# Substitutions in a nanobody against a bacterial putative pre-16S rRNA nuclease

Target sequence: MRFLAIDVGEKRIGLAITDPTNTIALEHSVVSPDQFKEKLQELFETEGVGAIVVGRPRNLNGDLGPQSKKIEDFIKKEVVGINIEIIWEDESLTSKMAEDELKRKGYSGKEIKEKVDVVAARIILESYLRRI

Starting nanobody, numbered sequentially along the chain: QVQLQESGGGLVQAGGSLRLSCAASGQTFGIFVMGWFRQAPGKEREFVALIRFFVDRTYYADSVQGRFTISRDNAETTVYLQMNSLKPEDTAVYYCAAAAGKASRDESAYTYWGQGTQVTVSS

Predicted complex (target, then binder):
């Protein structure tokens, strides 16, 4: 079963998926919150996804803040009544790391805005794979 | 190991209604599609309805469209088949099925099966 990493945003949700051997994190796509359930159904049906790894930001003091609560509530509502494994992964630095990577690669500010969500999802998934 | 248990079958007069339930138990992890099939005496088992869990999208055989409704319990891995305007030709053993893969009207796509519940519609 493959892992699907999710970087939840208000307007855009970044998705990354493991390769079939669960050794490499691959950038997948960006969807709107309205498209999220359909994308989950598709991925779980066609790609052998069995668990989701969801980024959960912490405040500067290390506590889970209101944004993490919003993300948790959103995910739980979207998968209500569905028996899947939900893995929460700390992403307090992930968006910054995604931005820095894109800057190092020479992307413009506009390109960074377009790509940061999927890169952040990949970084979340890489962090999870290193931890296990 | 997933176990599917149907309930709600029985005898009903034509024009009547029944509601079937299918509860999944055991390791229900990874079930995202469930459906109903039926087999009348001397006939091949045929598709009745299915539901895809994330989107709650439903699909029906032409013979039951508009009369039957499949639904699921948001709190559990349980599906229902509400059967209205029943006809004698709806008489069959009704089987619940679950897939760990693609939604399909083809029974070969389903990994887990219940033992079936008899529905008999008298004229």

All structures and changes in binding described here are predicted, not measured.

## T28→Y/F29→D

Q: In the nanobody's CDR1, T28 hydrogen-bonds to target N83, and F29 lies against target M1, G50, N83, I84 and E85. What happens with T28→Y/F29→D?

A: The candidate ranks far worse than the start, which remains the reference. No reliable binding pose emerges. Aspartate may be a poor substitute for a ring beside acidic E85, but the two substitutions cannot be judged separately.

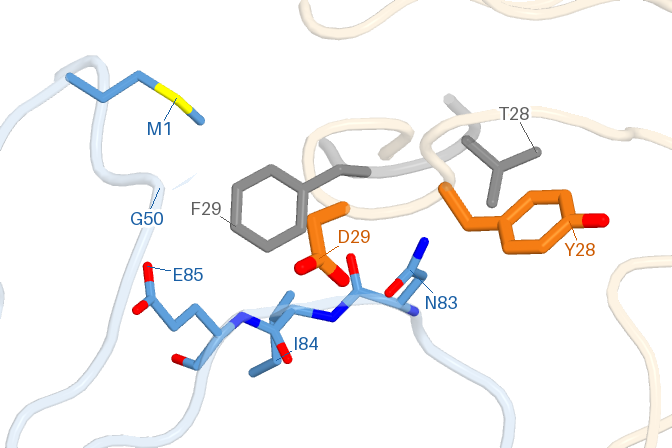
T28→Y/F29→D overlaid on the earlier pose near target M1, G50 and N83–E85, with old side chains gray, new ones orange and target residues blue. Throughout, dashed lines are the polar contacts of just the one model drawn; only those that persist from model to model count as bonds in the text.

## F29→N

Q: What if F29→N alone replaces that ring, with its contacts to target M1, G50 and N83–E85?

A: It scores far below the reference, again without a dependable pose. In this setting, a small amide probably cannot replace the ring's broad contact.

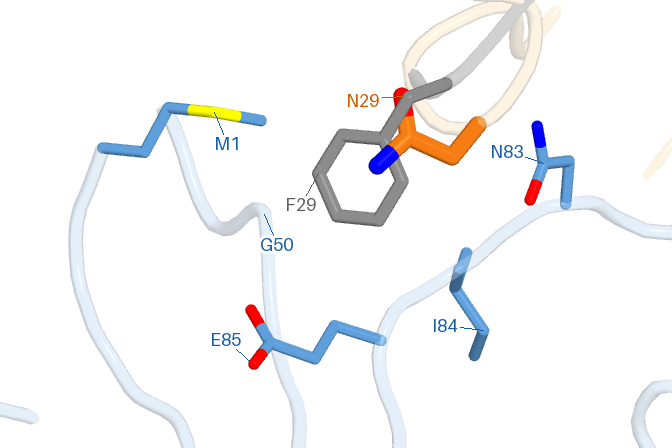
F29→N overlaid on the earlier pose beside target M1, G50 and N83–E85.

## F54→L

Q: F54 in CDR2 rests against target L40, Q41, F44, V79, I82 and I84, and makes a backbone hydrogen bond to Q41. How does F54→L fare?

A: It ranks better and becomes the reference. Leucine keeps the hydrogen bond and most neighbors, trading target I84 for K37. Nanobody F29 and F32 also leave I84, and F53 loses its backbone bond to Q41. A smaller, branched side chain seems to fit this largely hydrophobic patch better.

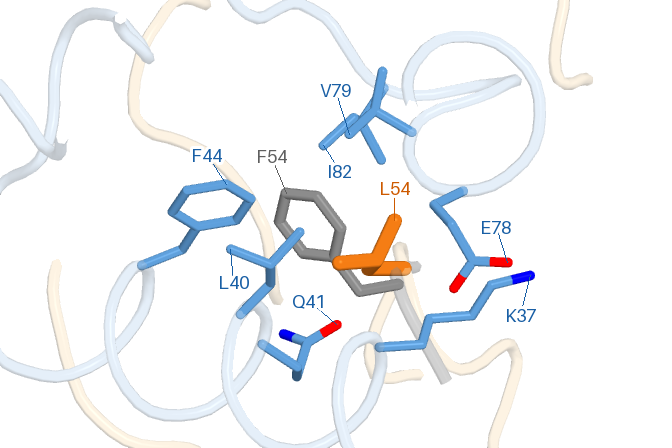
F54→L among target K37, L40, Q41, F44, E78, V79 and I82.

## R57→K

Q: R57 in CDR2 forms a salt bridge with target E38. Does R57→K make a difference?

A: The candidate ranks about level, and the reference stays. Lysine forms the same bridge, suggesting that either positive side chain serves.

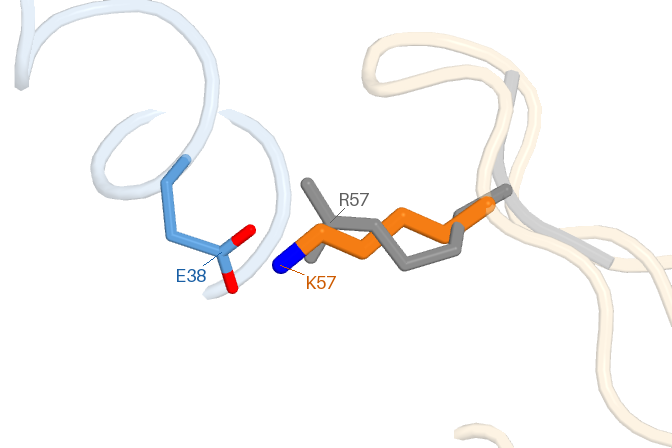
R57→K beside target E38.

## F29→N/F53→L

Q: In the reference, F29 now contacts only target N83, while F53 in CDR2 grazes target Q41 and I82. What does F29→N/F53→L do?

A: The modelled interaction gets stronger, and both substitutions carry forward. N29 still meets N83 and L53 grazes the same residues, while framework R72 loses a hydrogen bond to the backbone of target G81. These contacts do not explain the gain, and neither substitution can take sole credit. Asparagine may be tolerated now because the ring had already lost most of its contacts.

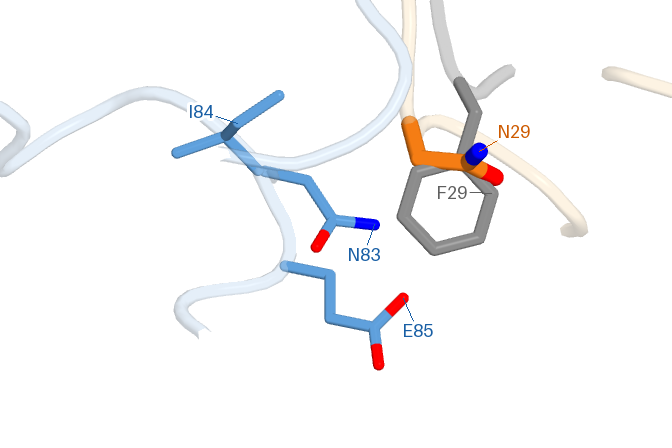
F29→N near target N83, I84 and E85.

## F32→L/A103→G

Q: F32 in CDR1 lies against target F44 and I82 and makes a backbone hydrogen bond to Q41; A103 in CDR3 brushes target E45. What follows from F32→L/A103→G?

A: This candidate is predicted to bind far worse and is dropped. L32 keeps Q41 and F44 but exchanges I82 for E45, and G103 makes no lasting contact. Nanobody V33 loses target E45 and L54 loses K37, though R72 regains its bond to G81. Poorer hydrophobic packing is plausible, but either substitution could contribute.

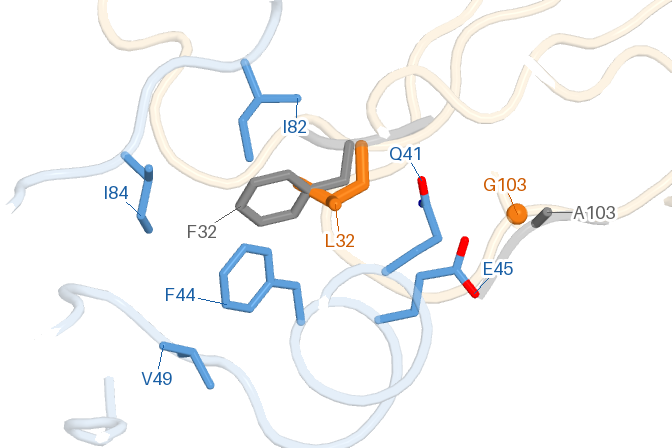
F32→L/A103→G with target Q41, F44, E45, V49, I82 and I84.

## R57→K

Q: R57 still pairs with target E38. How does R57→K compare with the present reference?

A: The ranking hardly moves, so arginine stays. Lysine preserves the salt bridge, and nanobody R72 gains a hydrogen bond to target V80's backbone and a contact with G81, without evident benefit.

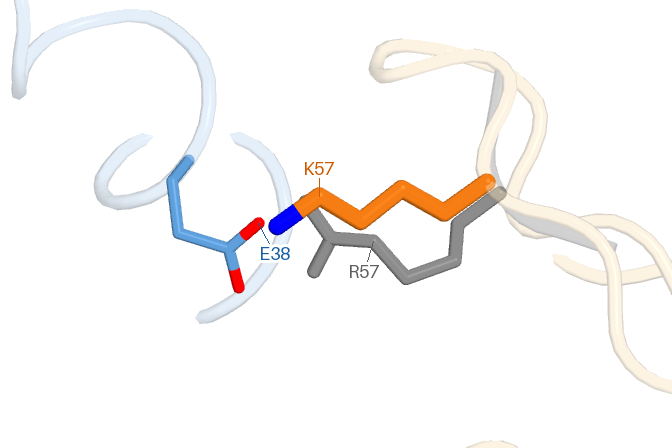
R57→K next to target E38.

## G101→A

Q: G101 in CDR3 makes only glancing contact with target E45. What does G101→A bring?

A: It scores below the reference and is set aside. Alanine still only brushes E45, although nanobody K102 gains a backbone-to-backbone hydrogen bond with E45 and R72 meets target G81. The contacts leave the decline unexplained; the loop may need glycine's flexibility.

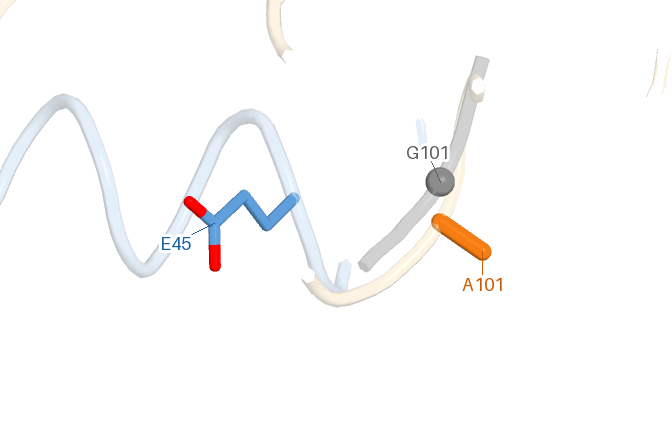
G101→A near target E45.

## N29→S/K102→R

Q: N29 contacts target N83, and K102 in CDR3 rests on target T46. Where does N29→S/K102→R rank?

A: About even with the reference, which is retained. S29 only skims N83, R102 exchanges T46 for a backbone-to-backbone hydrogen bond with E45, and nanobody R72 touches target G81. The substitutions may each be neutral or may offset one another.

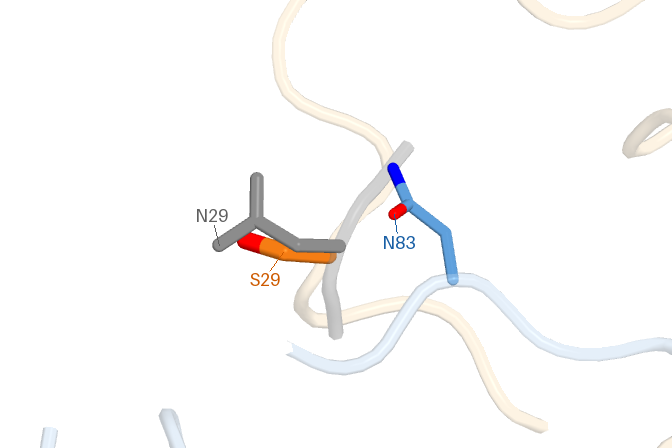
N29→S beside target N83.

## F32→L/L54→F

Q: F32 contacts target F44 and I82, L54 contacts K37, L40, Q41, F44, V79 and I82, and both make backbone hydrogen bonds to Q41. What about F32→L/L54→F?

A: The pair ranks far worse and is discarded. No trustworthy pose is found. Both positions face the same hydrophobic patch, so reshaping them together may spoil the fit.

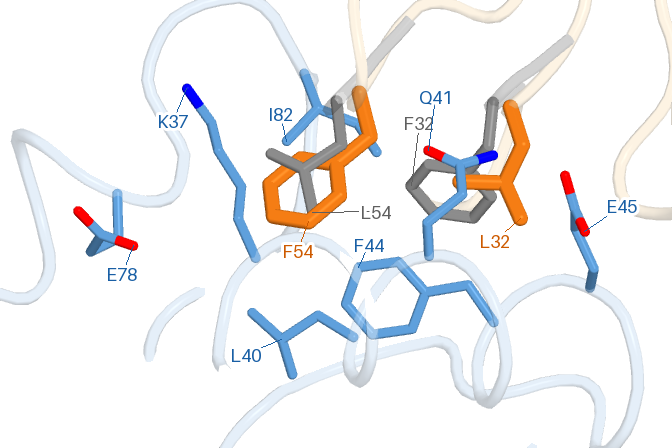
F32→L/L54→F with target K37, L40, Q41, F44, E45, E78 and I82.

## L54→F

Q: What does L54→F do alone, replacing the leucine that spans target K37, L40, Q41, F44, V79 and I82?

A: The modelled interaction gets much weaker, so leucine stays. The ring loses K37 but keeps the other contacts and the backbone bond to Q41. Nanobody L53 and R72 even gain hydrogen bonds, to target Q41 and V80 respectively. Shape probably matters more here than added bonds.

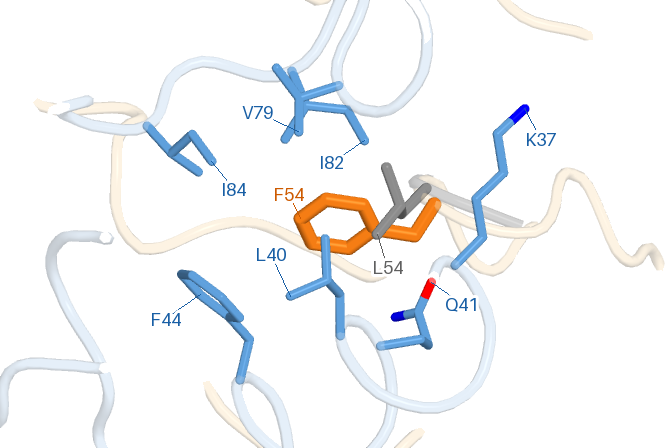
L54→F among target K37, L40, Q41, F44, V79, I82 and I84.

## K102→Q

Q: K102 lies against target T46. What is the effect of K102→Q?

A: The candidate is predicted to bind worse, and the reference holds. Glutamine touches both E45 and T46 but is uncharged. A positive charge may help near acidic E45, although lysine shows no salt bridge there.

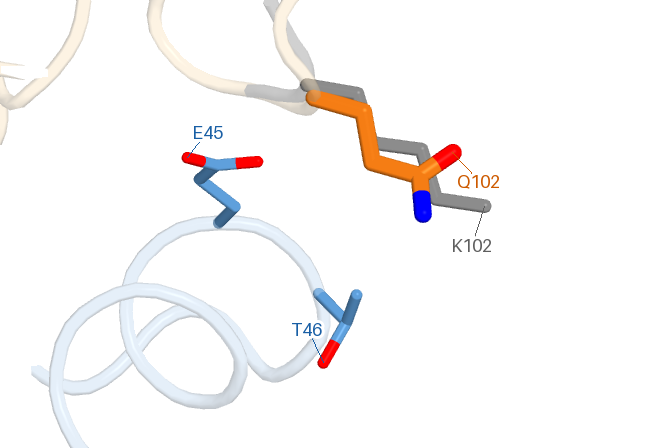
K102→Q beside target E45 and T46.

## F32→V

Q: F32 sits against target F44 and I82, with a backbone hydrogen bond to Q41. How does F32→V compare?

A: It scores above the reference and replaces it. Valine keeps these interactions and also nestles against Q41. Nanobody N29 leaves target N83, meets I84 and hydrogen-bonds to the backbones of G50 and E85, while L54 loses F44. The compact side chain may let CDR1 settle where N29's amide can find partners.

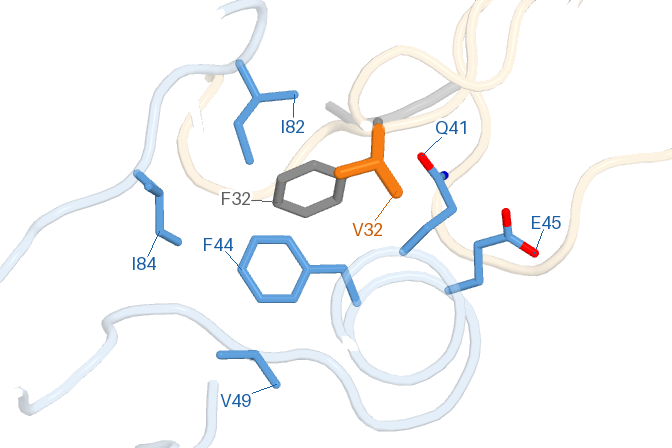
F32→V with target Q41, F44, E45, V49, I82 and I84.

## V32→L

Q: V32 contacts target Q41, F44 and I82 and makes a backbone hydrogen bond to Q41. What happens with V32→L?

A: It ranks far below the reference, so valine is kept. Leucine touches F44, E45 and I82 but loses Q41 entirely. Nanobody N29 loses target G50, I84 and E85, though L54 regains F44. Since the larger phenylalanine was tolerated, leucine's shape is a likelier problem than size alone.

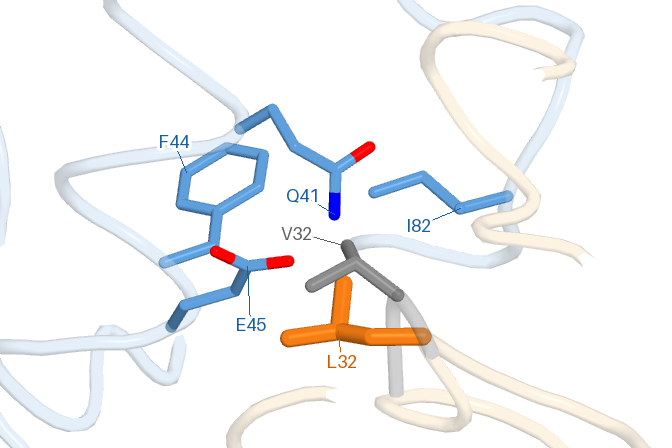
V32→L among target Q41, F44, E45 and I82.

## G101→D

Q: G101 just brushes target E45. How does G101→D fare?

A: Predicted binding is far worse, with no credible pose, and glycine stays. As with alanine, a side chain may constrain the loop, and aspartate could also repel E45.

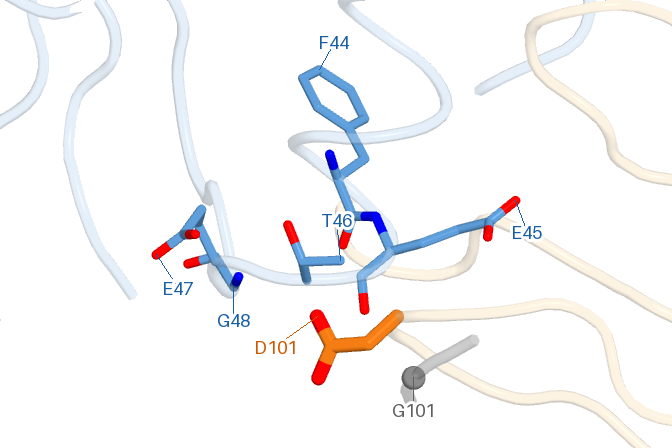
G101→D overlaid on the earlier pose near target F44, E45, T46, E47 and G48.

## L54→G

Q: L54 contacts target L40, Q41, V79 and I82 and makes a backbone hydrogen bond to Q41. What does L54→G do?

A: The candidate scores far below the unchanged reference and cannot be placed reliably on the target. Removing the side chain probably takes away a hydrophobic anchor.

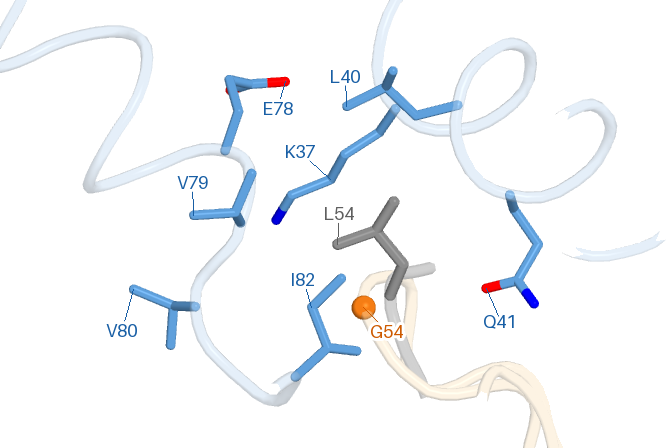
L54→G overlaid on the earlier pose near target K37, L40, Q41, E78, V79, V80 and I82.

## V32→A/L54→F

Q: V32 and L54 both touch target Q41 and I82, with V32 also reaching F44 and L54 reaching L40 and V79. What results from V32→A/L54→F?

A: The modelled interaction is much weaker, and neither substitution is kept. A32 retains only its backbone bond to Q41, while F54 gains F44 and I84 but loses V79. Nanobody L53 gains a backbone bond to Q41, but N29 loses target G50 and I84, and G30 loses its backbone bond to N83. Shrinking one side chain apparently does not compensate for enlarging the other.

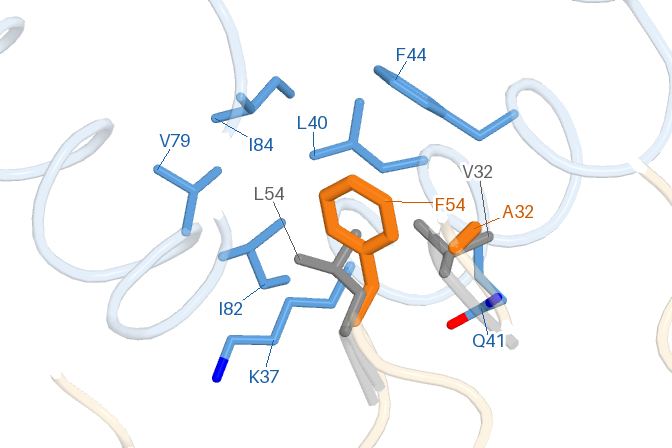
V32→A/L54→F with target K37, L40, Q41, F44, V79, I82 and I84.

## What this target wants from a binder

The best design carries F29→N/F32→V/F53→L/F54→L. It ranks far better than the start, and its interface is predicted with confidence.

Final sequence: QVQLQESGGGLVQAGGSLRLSCAASGQTNGIVVMGWFRQAPGKEREFVALIRLLVDRTYYADSVQGRFTISRDNAETTVYLQMNSLKPEDTAVYYCAAAAGKASRDESAYTYWGQGTQVTVSS

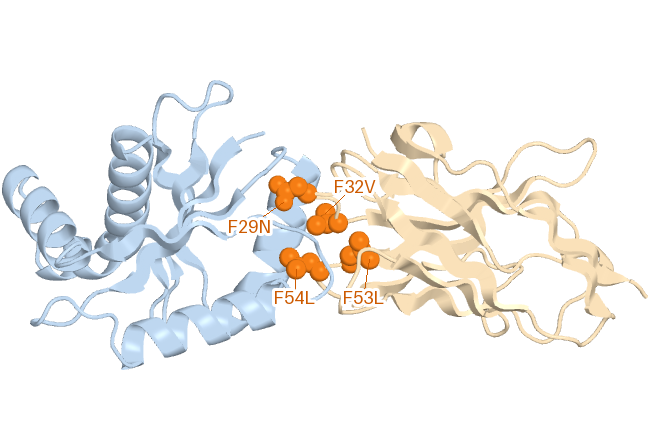
The final complex, with the target pale blue, the nanobody pale orange and side chains that differ from the start as orange spheres.

The predictions favor medium-sized, branched hydrophobic side chains against target L40, F44, V79 and I82: valine at nanobody position 32 and leucine at 54. These residues and V55 also make backbone hydrogen bonds to target Q41, and L53 lies against I82.

Around this core, polar contacts are favored. Nanobody T28 and G30 hydrogen-bond to target N83, and N29 to the backbones of G50 and E85, although asparagine there ranks well only alongside other substitutions. Positive side chains suit the target's acidic helix: R52 pairs with E38 and E45, and either arginine or lysine at 57 pairs with E38.

In CDR3, the predictions favor glycine at 101 and a positive residue at 102. They disfavor leucine at 32, phenylalanine or glycine at 54, alanine or aspartate at 101, and glutamine at 102, even where these add contacts.